The target is a PilZ domain-containing protein from an Acidobacteriota bacterium, possibly a single domain of it: MLRGALAHCATVAWMYTHEAMNAPARRPARVPVRLQLESRAVSRVETMWGTVVNLSAAGMLVELGFPLAPGTELDFSFLLPGEDSPVAGSGQIVRRATPSRYGVRFDGLEDDASERLRRFVARREEKA

The starting design is a 73-residue minibinder: MRKFLRRFEDGDLRVEFYRLSSGFIVVEIEYGDEVYVFLLGSINVDESLARFGFSEEVERKIMDAIREFLRSQ

Predicted structure:
Amino acid sequence: MLRGALAHCATVAWMYTHEAMNAPARRPARVPVRLQLESRAVSRVETMWGTVVNLSAAGMLVELGFPLAPGTELDFSFLLPGEDSPVAGSGQIVRRATPSRYGVRFDGLEDDASERLRRFVARREEKA
Amino acid sequence: MRKFLRRFEDGDLRVEFYRLSSGFIVVEIEYGDEVYVFLLGSINVDESLARFGFSEEVERKIMDAIREFLRSQ
């Protein structure tokens, strides 16, 4: 009586709820940007300057001149257009898209940066 | 709240300068459909612009705007 049917129903309900409620709006949209990036790998002393080249609420594609392996943790800061305070936080390299471009997943954002990012991405999608 | 300082426009290029509450000056550039953002004084301006990949002519216009802004301060 237990739980196999419940697990199946939960899986289907999760899929259905995702599809019905937010399928296009819940996927992290990526908007092109060119924002000066200040970053530092946790294992290194020197600042790595680079560029955020696209951005979503959950991560970013960055251009960096240093080779970094997937799994590398970094702290970062960049300023969104129109804003007074930077988006600062920590993240992890999750892929190397090109020899100089890396996918970064955000692990934690400081202050209200998550809300500011969501608002920025939503605004840019409306204009596109 | 950031404070607007100056704007330069030349065709589809717009360069704007703002003072942040932190005291830093941010440069915002619009060119075509793209927006570029960097802080004056965080690193060399030449290095920041080089990372953005502008054409030589557009980069010169941006540098001219920055020099004029700095002269006016």
């Amino acid at each position: 009586m237990l739980r196999g049917a419940l697990a199946h129903c939960a899986t289907v309900a999760w899929m259905y709820t995702h599809e019905a409620m937010n399928a296009p709006a819940r996927r992290p949209a990526r908007v092109p940007v060119r924002l000066q990036l200040e970053s530092r790998a946790v294992s290194r002393v020197e600042t790595m300057w680079g560029t955020v080249v696209n951005l979503s609420a959950a991560g970013m594609l960055v251009e960096l001149g240093f080779p970094l392996a997937p799994g590398t943790e970094l702290d970062f800061s960049f300023l969104l257009p129109g804003e007074d305070s930077p988006v600062a936080g920590s993240g992890q390299i999750v892929r190397r898209a090109t020899p100089s471009r890396y996918g970064v997943r955000f692990d934690g954002l400081e202050d209200d940066a998550s809300e500011r990012l969501r608002r920025f991405v939503a605004r840019r999608e409306e204009k596109a | 709240m950031r404070k607007f300082l100056r704007r330069f426009e030349d065709g589809d290029l717009r360069v704007e300068f703002y003072r942040l509450s932190s005291g830093f000056i941010v440069v915002e550039i619009e060119y075509g459909d793209e927006v570029y953002v960097f802080l004056l004084g965080s690193i060399n301006v030449d290095e920041s612009l080089a990372r953005f990949g502008f054409s030589e002519e557009v980069e010169r216009k941006i540098m001219d705007a920055i020099r004029e802004f700095l002269r006016s301060q």

The site centers on a target strand carrying Arg34, Leu35 and Gln36. Around it lie Trp49 and Thr51 on another strand, a loop from Leu79 to Asp84, and a helix bearing Arg124. The binder pairs its fourth strand with the target's Arg34 strand through backbone hydrogen bonds. All structures and binding effects described here are computed, not measured. Each round makes replacements in the binder and is judged against the current lead, initially the starting design.

The first round makes R2L/V35A. Binder Arg2 hydrogen-bonds to the target loop at Gly82 and Asp84, while Val35, on the pairing strand, rests against target Pro81. The modelled interface deteriorates sharply. Leu2 still lies along the loop but loses the hydrogen bonds, and Ala35 keeps its strand pairing without reaching Pro81. Either loss could be responsible.

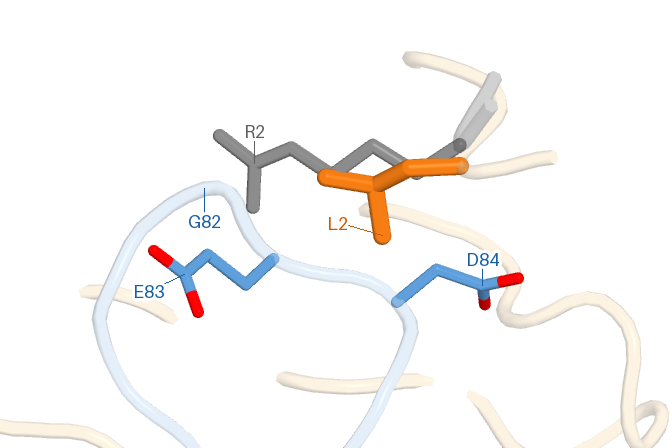
R2L beside target Gly82, Glu83 and Asp84, with the old side chain gray, the new one orange and target residues blue. Throughout, dashed lines are the polar contacts of just the one model drawn; the text goes by what most predictions agree on, which may be fewer bonds.

Y36N replaces a tyrosine on the pairing strand that leans on target Arg34. The design is predicted to bind much worse. Asn36 still touches Arg34, though binder Leu20 loses contact with target Asp84. A small amide probably cannot match the broad surface an aromatic ring offers to arginine.

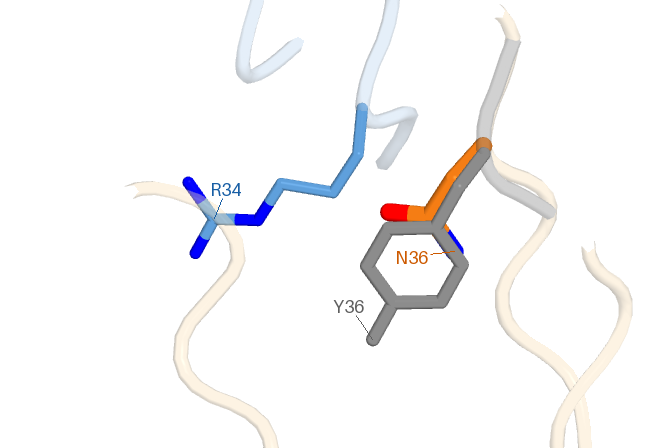
Y36N beside target Arg34.

M1K changes the binder's first residue, which only grazes target Asp84. Predicted binding is essentially unchanged. Lys1 stays just as peripheral, so its positive charge apparently gains little from the nearby acid.

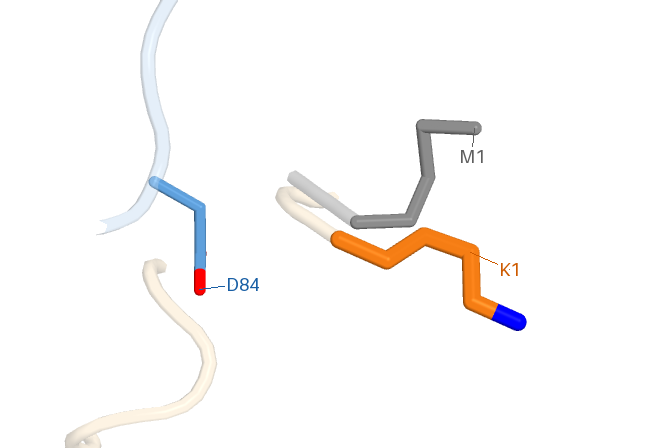
M1K beside target Asp84.

Y36W/F38Y alters the binder's aromatic residues lying against target Arg34 and Gln36, respectively. The result is a far poorer modelled interface. Both new rings keep those partners, and binder Leu20 again parts from target Asp84. The added bulk or the new hydroxyl may fit badly, but the contacts do not settle which.

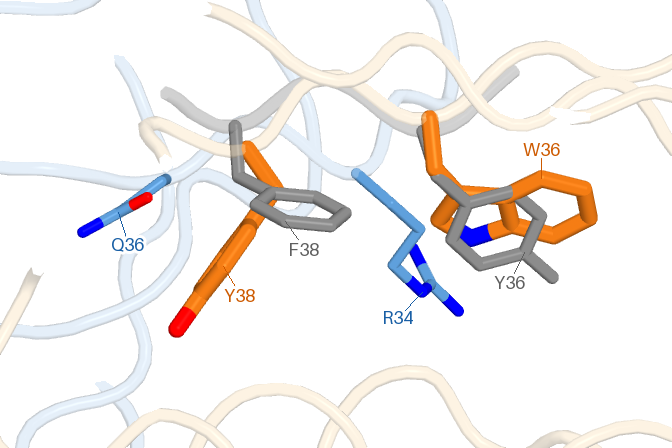
Y36W/F38Y beside target Arg34 and Gln36.

E28D shortens a glutamate on the binder's third strand that lies against target Pro81 and hydrogen-bonds to the Gly82 backbone. This design is predicted to bind worse. Asp28 keeps the hydrogen bond but loses Pro81, suggesting that glutamate's extra carbon provides useful packing. Elsewhere, binder Asp33 gains a backbone hydrogen bond to target Arg124, and binder Leu20 leaves Asp84.

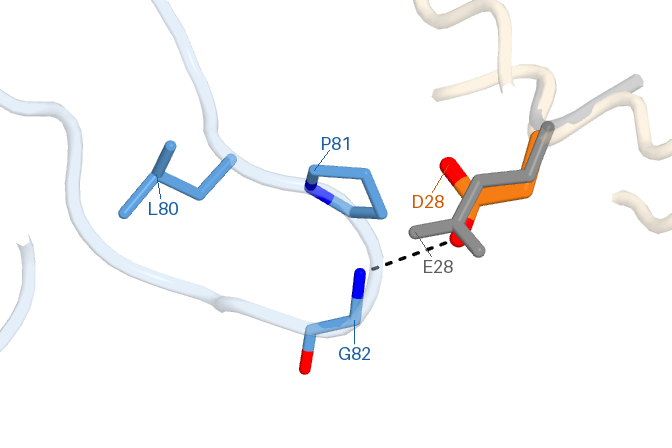
E28D beside target Leu80, Pro81 and Gly82.

S48V replaces a serine in the binder's first helix that hydrogen-bonds to target Gln36. The modelled interface improves, and this design becomes the current lead. Val48 gives up the bond and hardly contacts Gln36, so the contacts do not explain the gain. Valine may help the helix settle against the rest of the binder.

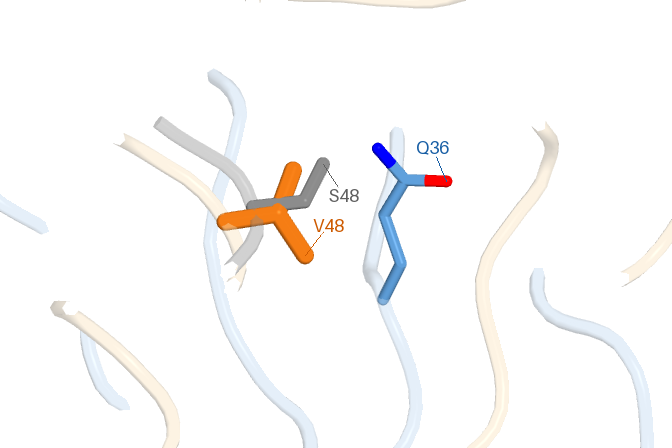
S48V beside target Gln36.

L20R/V35K puts positive charges where binder Leu20, on the second strand, meets target Leu79 and binder Val35 meets Pro81. Predicted binding falls steeply. Both contacts persist, and Arg20 hydrogen-bonds to the backbone of target Asp84, while binder Arg2 loses its bond to that residue. Placing charges against nonpolar partners may be costly, although neither replacement is tested alone.

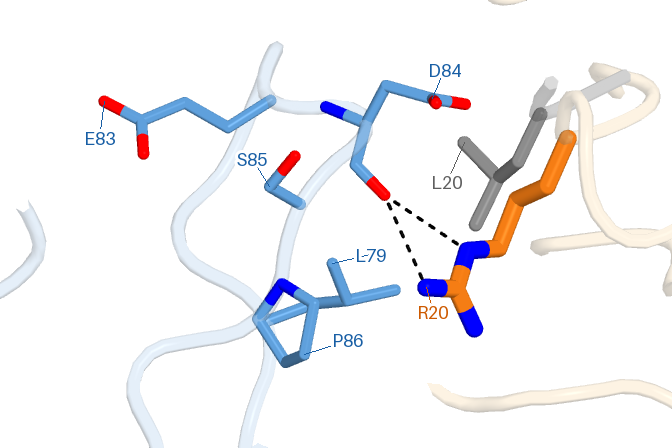
L20R beside target Leu79 and the stretch from Glu83 to Pro86.

F38H changes the binder ring that sits against target Gln36. The modelled interface deteriorates badly. His38 trades that packing for a hydrogen bond to Gln36, and binder Asp33 picks up a backbone bond to target Arg124. Phenylalanine's nonpolar face seems to be worth more here than a polar link.

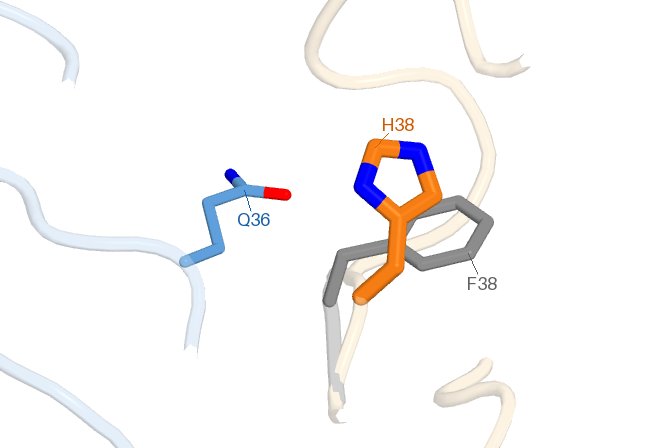
F38H beside target Gln36.

Next comes V37T/R51E. Binder Val37 pairs with the backbone of target Arg34 and Gln36 and nestles against Leu35 and Pro81; binder Arg51, in the helix, lies on target Trp49 and bonds to its backbone. The design is predicted to bind far worse. Thr37 keeps valine's contacts and adds a hydrogen bond to the Leu79 backbone, while Glu51 abandons Trp49 for a bond to target Thr51. A hydroxyl in nonpolar surroundings, the loss of arginine against tryptophan, or both could account for this.

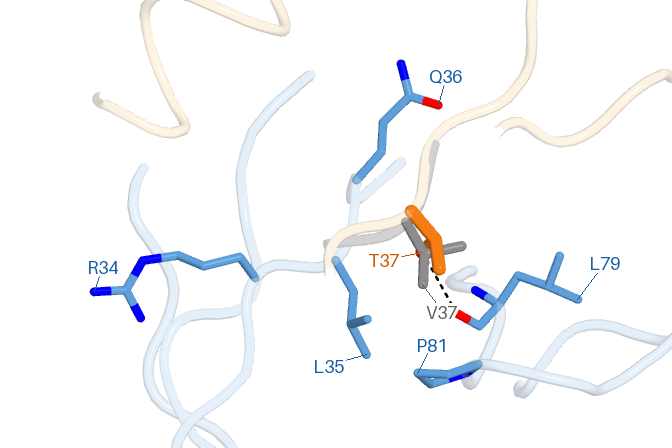
V37T beside target Arg34, Leu35, Gln36, Leu79 and Pro81.

V35P acts on the binder valine touching target Pro81. The modelled interface improves, and the current lead now carries S48V/V35P. Pro35 contacts target Val33, Pro81 and Arg124 and makes a backbone hydrogen bond with Arg34. Its neighbor, binder Glu34, now reaches target Pro32 and Val33 and forms a salt bridge with Arg34. Proline often disrupts strands because it lacks an amide hydrogen, but its carbonyl can still pair, and here the ring probably fills a nonpolar nook while steadying the strand.

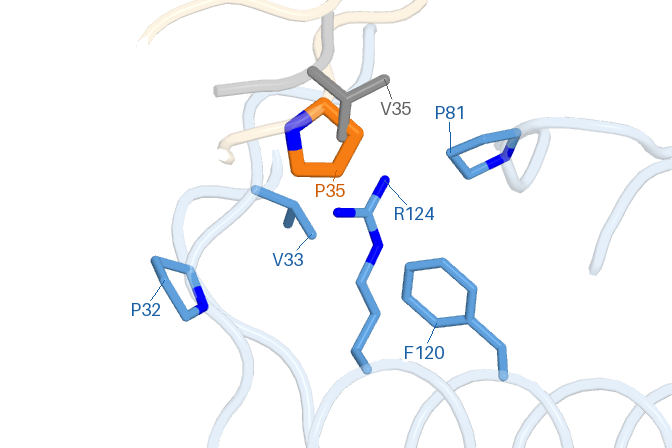
V35P beside target Pro32, Val33, Pro81, Phe120 and Arg124.

I43L swaps in an isomer at a binder loop position touching target Trp49. Predicted binding holds steady, and the current lead stays. Leu43 also touches Trp49, which appears to accept either nonpolar shape.

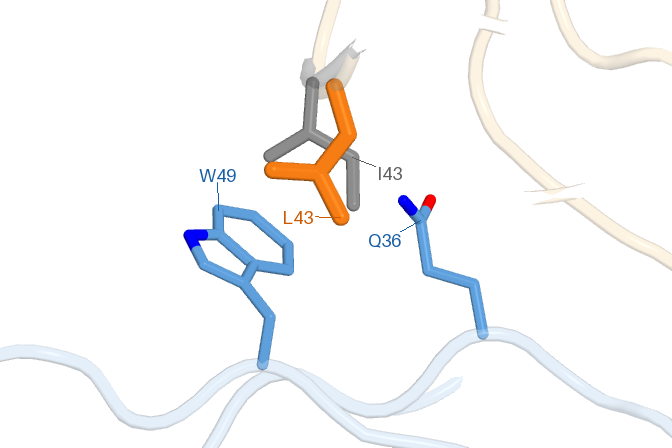
I43L beside target Gln36 and Trp49.

E28I returns to the binder glutamate that meets target Pro81 and the Gly82 backbone. The design is predicted to bind much worse. No reliable bound arrangement emerges, so its contacts cannot be read. Isoleucine cannot make the side-chain hydrogen bond, and together with E28D this suggests that both reach and a polar tip matter.

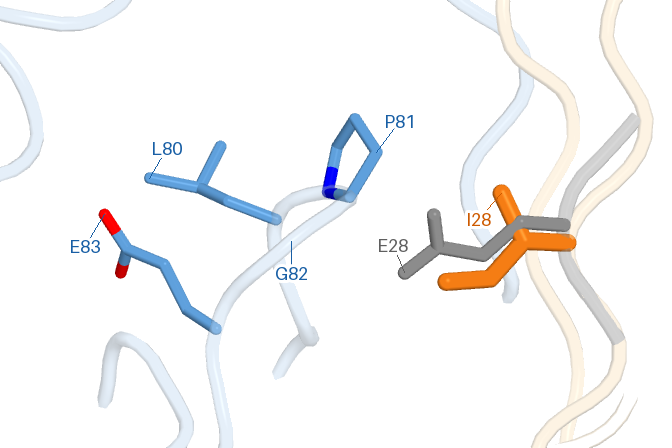
E28I beside target Leu80, Pro81, Gly82 and Glu83.

L20R/P35E changes binder Leu20, against target Leu79, and binder Pro35, among target Val33, Pro81 and Arg124. The modelled interface deteriorates. Arg20 again bonds to the Asp84 backbone, and Glu35 forms a salt bridge with Arg124. However, Glu35 does not reach Val33, and binder Glu34 loses the contacts that arrived with proline. The new polar links apparently fail to offset the combined cost.

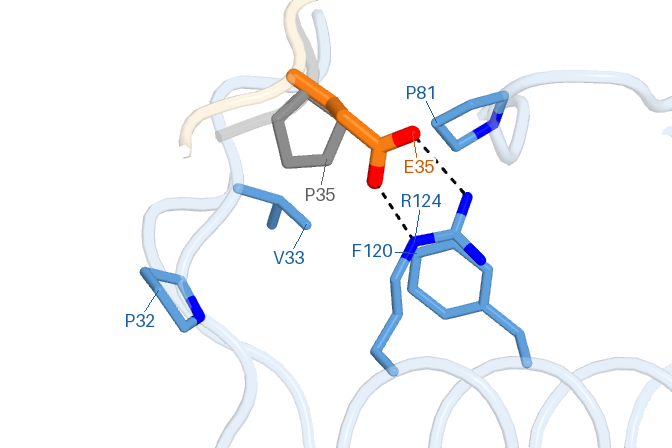
P35E beside target Pro32, Val33, Pro81, Phe120 and Arg124.

In L20R/Y36K, the outgoing binder residues touch target Leu79 and Arg34, respectively. A large drop in predicted binding follows. Arg20 behaves as before and Lys36 stays against Arg34, while binder Leu39 loses target Leu79. Lysine beside arginine may be repulsive, and the missing ring echoes Y36N, but Arg20 could share the blame.

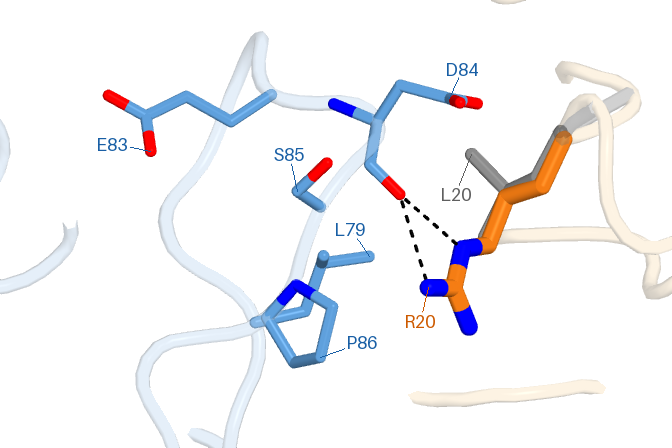
L20R beside target Leu79, Glu83, Asp84, Ser85 and Pro86.

L20F enlarges the binder leucine next to target Leu79 while keeping it nonpolar. The design is predicted to bind worse. Phe20 touches both Leu79 and Asp84, and binder Arg2 gains a salt bridge to Asp84 and a bond to Gly82, but binder Ser21 loses its hydrogen bonds to Asp84. The ring may crowd the loop out of its earlier fit.

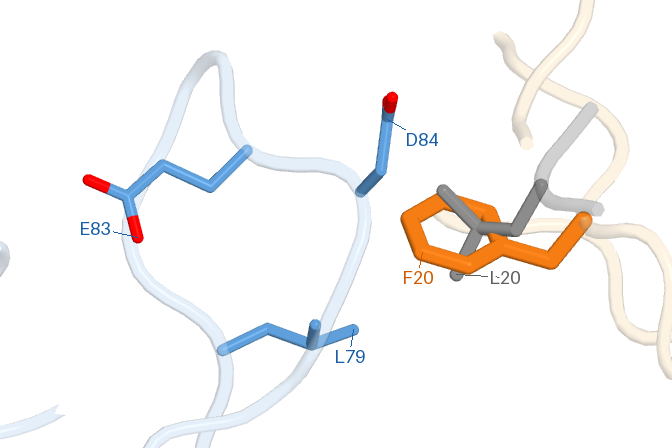
L20F beside target Leu79, Glu83 and Asp84.

E34M/S42R involves both ends of the pairing strand. Binder Glu34 touches target Pro32 and Val33 and forms a salt bridge with Arg34; binder Ser42, in the following loop, bonds to target Gln36 and touches Trp49. The modelled interface improves, and both replacements join the current lead. Met34 lies against Pro32, Val33 and Arg34, while Arg42 keeps Trp49 and exchanges the Gln36 bond for a salt bridge with target Glu38. Better nonpolar cover and the new charge pair are both plausible causes, and they cannot be separated.

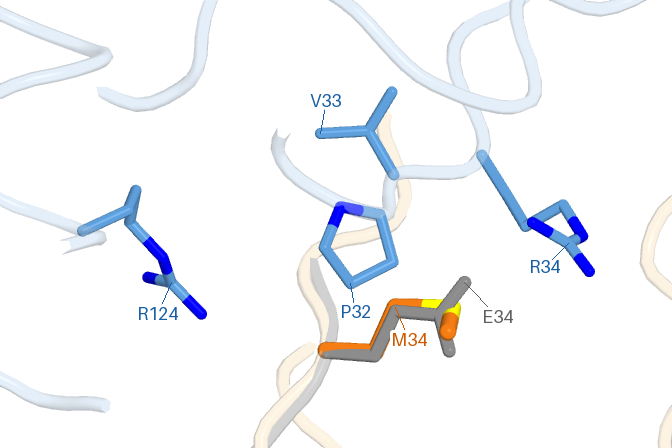
E34M beside target Pro32, Val33, Arg34 and Arg124.

M34W/V37K replaces that methionine, which covers target Pro32 to Arg34, along with the binder valine set against target Leu35 and Pro81. Predicted binding is far worse. The model finds no convincing way to dock this design. Lysine at the nonpolar center is a likely problem, though tryptophan's bulk may also interfere.

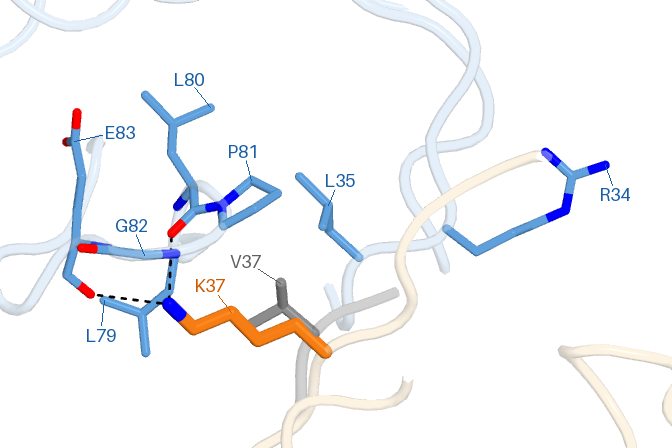
V37K beside target Arg34, Leu35 and the loop from Leu79 to Glu83.

R2I changes binder Arg2, which in the current lead rests against target Gly82 and Asp84. The modelled interface is about as good as before, and the replacement is not kept. Ile2 retains only Gly82, and binder Leu20 slips off target Leu79. Arginine seems dispensable here, which hints that V35A was the costlier replacement in the first round, although that round used a different background.

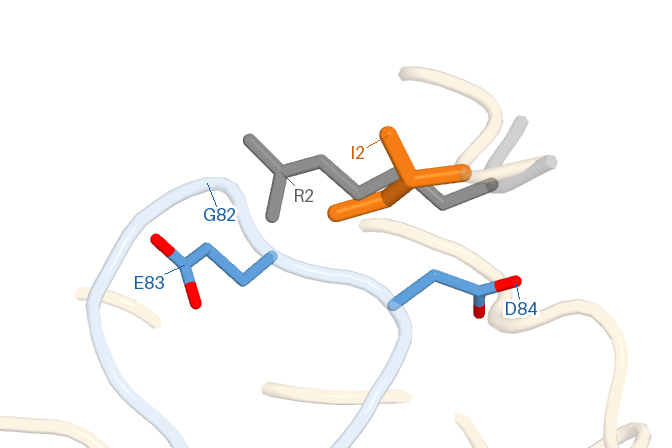
R2I beside target Gly82, Glu83 and Asp84.

L39F/F52V enlarges binder Leu39, which pairs with the backbone of target Gln36 and touches Leu79, and shrinks binder Phe52, a helix residue against target Arg34 and Thr51. The modelled interface deteriorates. Phe39 keeps leucine's contacts, but Val52 makes no consistent contact, and binder Arg51 loses its bond to the Trp49 backbone. Losing the helix's ring is a reasonable explanation, though crowding by Phe39 remains possible.

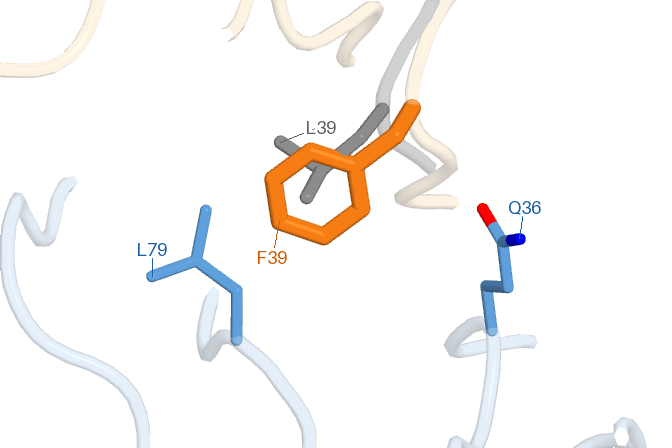
L39F beside target Gln36 and Leu79.

The best design overall carries E34M/V35P/S42R/S48V and is predicted to bind far better than the start, with a confidently modelled interface: MRKFLRRFEDGDLRVEFYRLSSGFIVVEIEYGDMPYVFLLGRINVDEVLARFGFSEEVERKIMDAIREFLRSQ

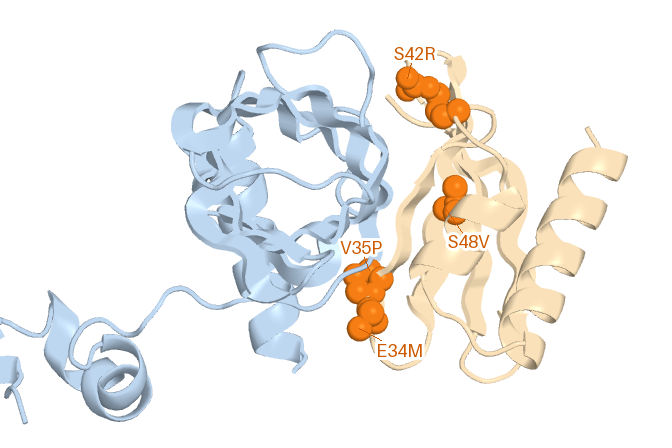
The final complex, with the target pale blue, the binder pale orange and side chains that differ from the start as orange spheres.

For this target, the predictions favor a binder strand paired with the backbone of Arg34 and Gln36 and lined with nonpolar or aromatic side chains. On that strand they favor Pro35 among target Val33, Pro81 and Arg124, Tyr36 against Arg34, and Phe38 against Gln36. Val37 facing target Leu35 and Pro81 also looks worth keeping, though it was only changed in combination.

At the target loop, the predictions favor binder Leu20 beside Leu79 and Glu28 reaching across Pro81 to the Gly82 backbone. Binder Val48 helps for reasons that remain unclear. Binder Met34, over target Pro32 and Val33, and Arg42, near target Glu38 and Trp49, are supported as a pair, while paired replacements tentatively support keeping binder Arg51 and Phe52. Binder positions 1, 2 and 43 tolerate the single replacements tried.

The predictions argue against small polar substitutes for the strand's aromatic rings, a shorter or nonpolar residue at binder position 28, extra bulk at 20, and probably charges at 20, 35, 36 or 37. Here, a new hydrogen bond or salt bridge seldom appears to repay the loss of well-fitted packing.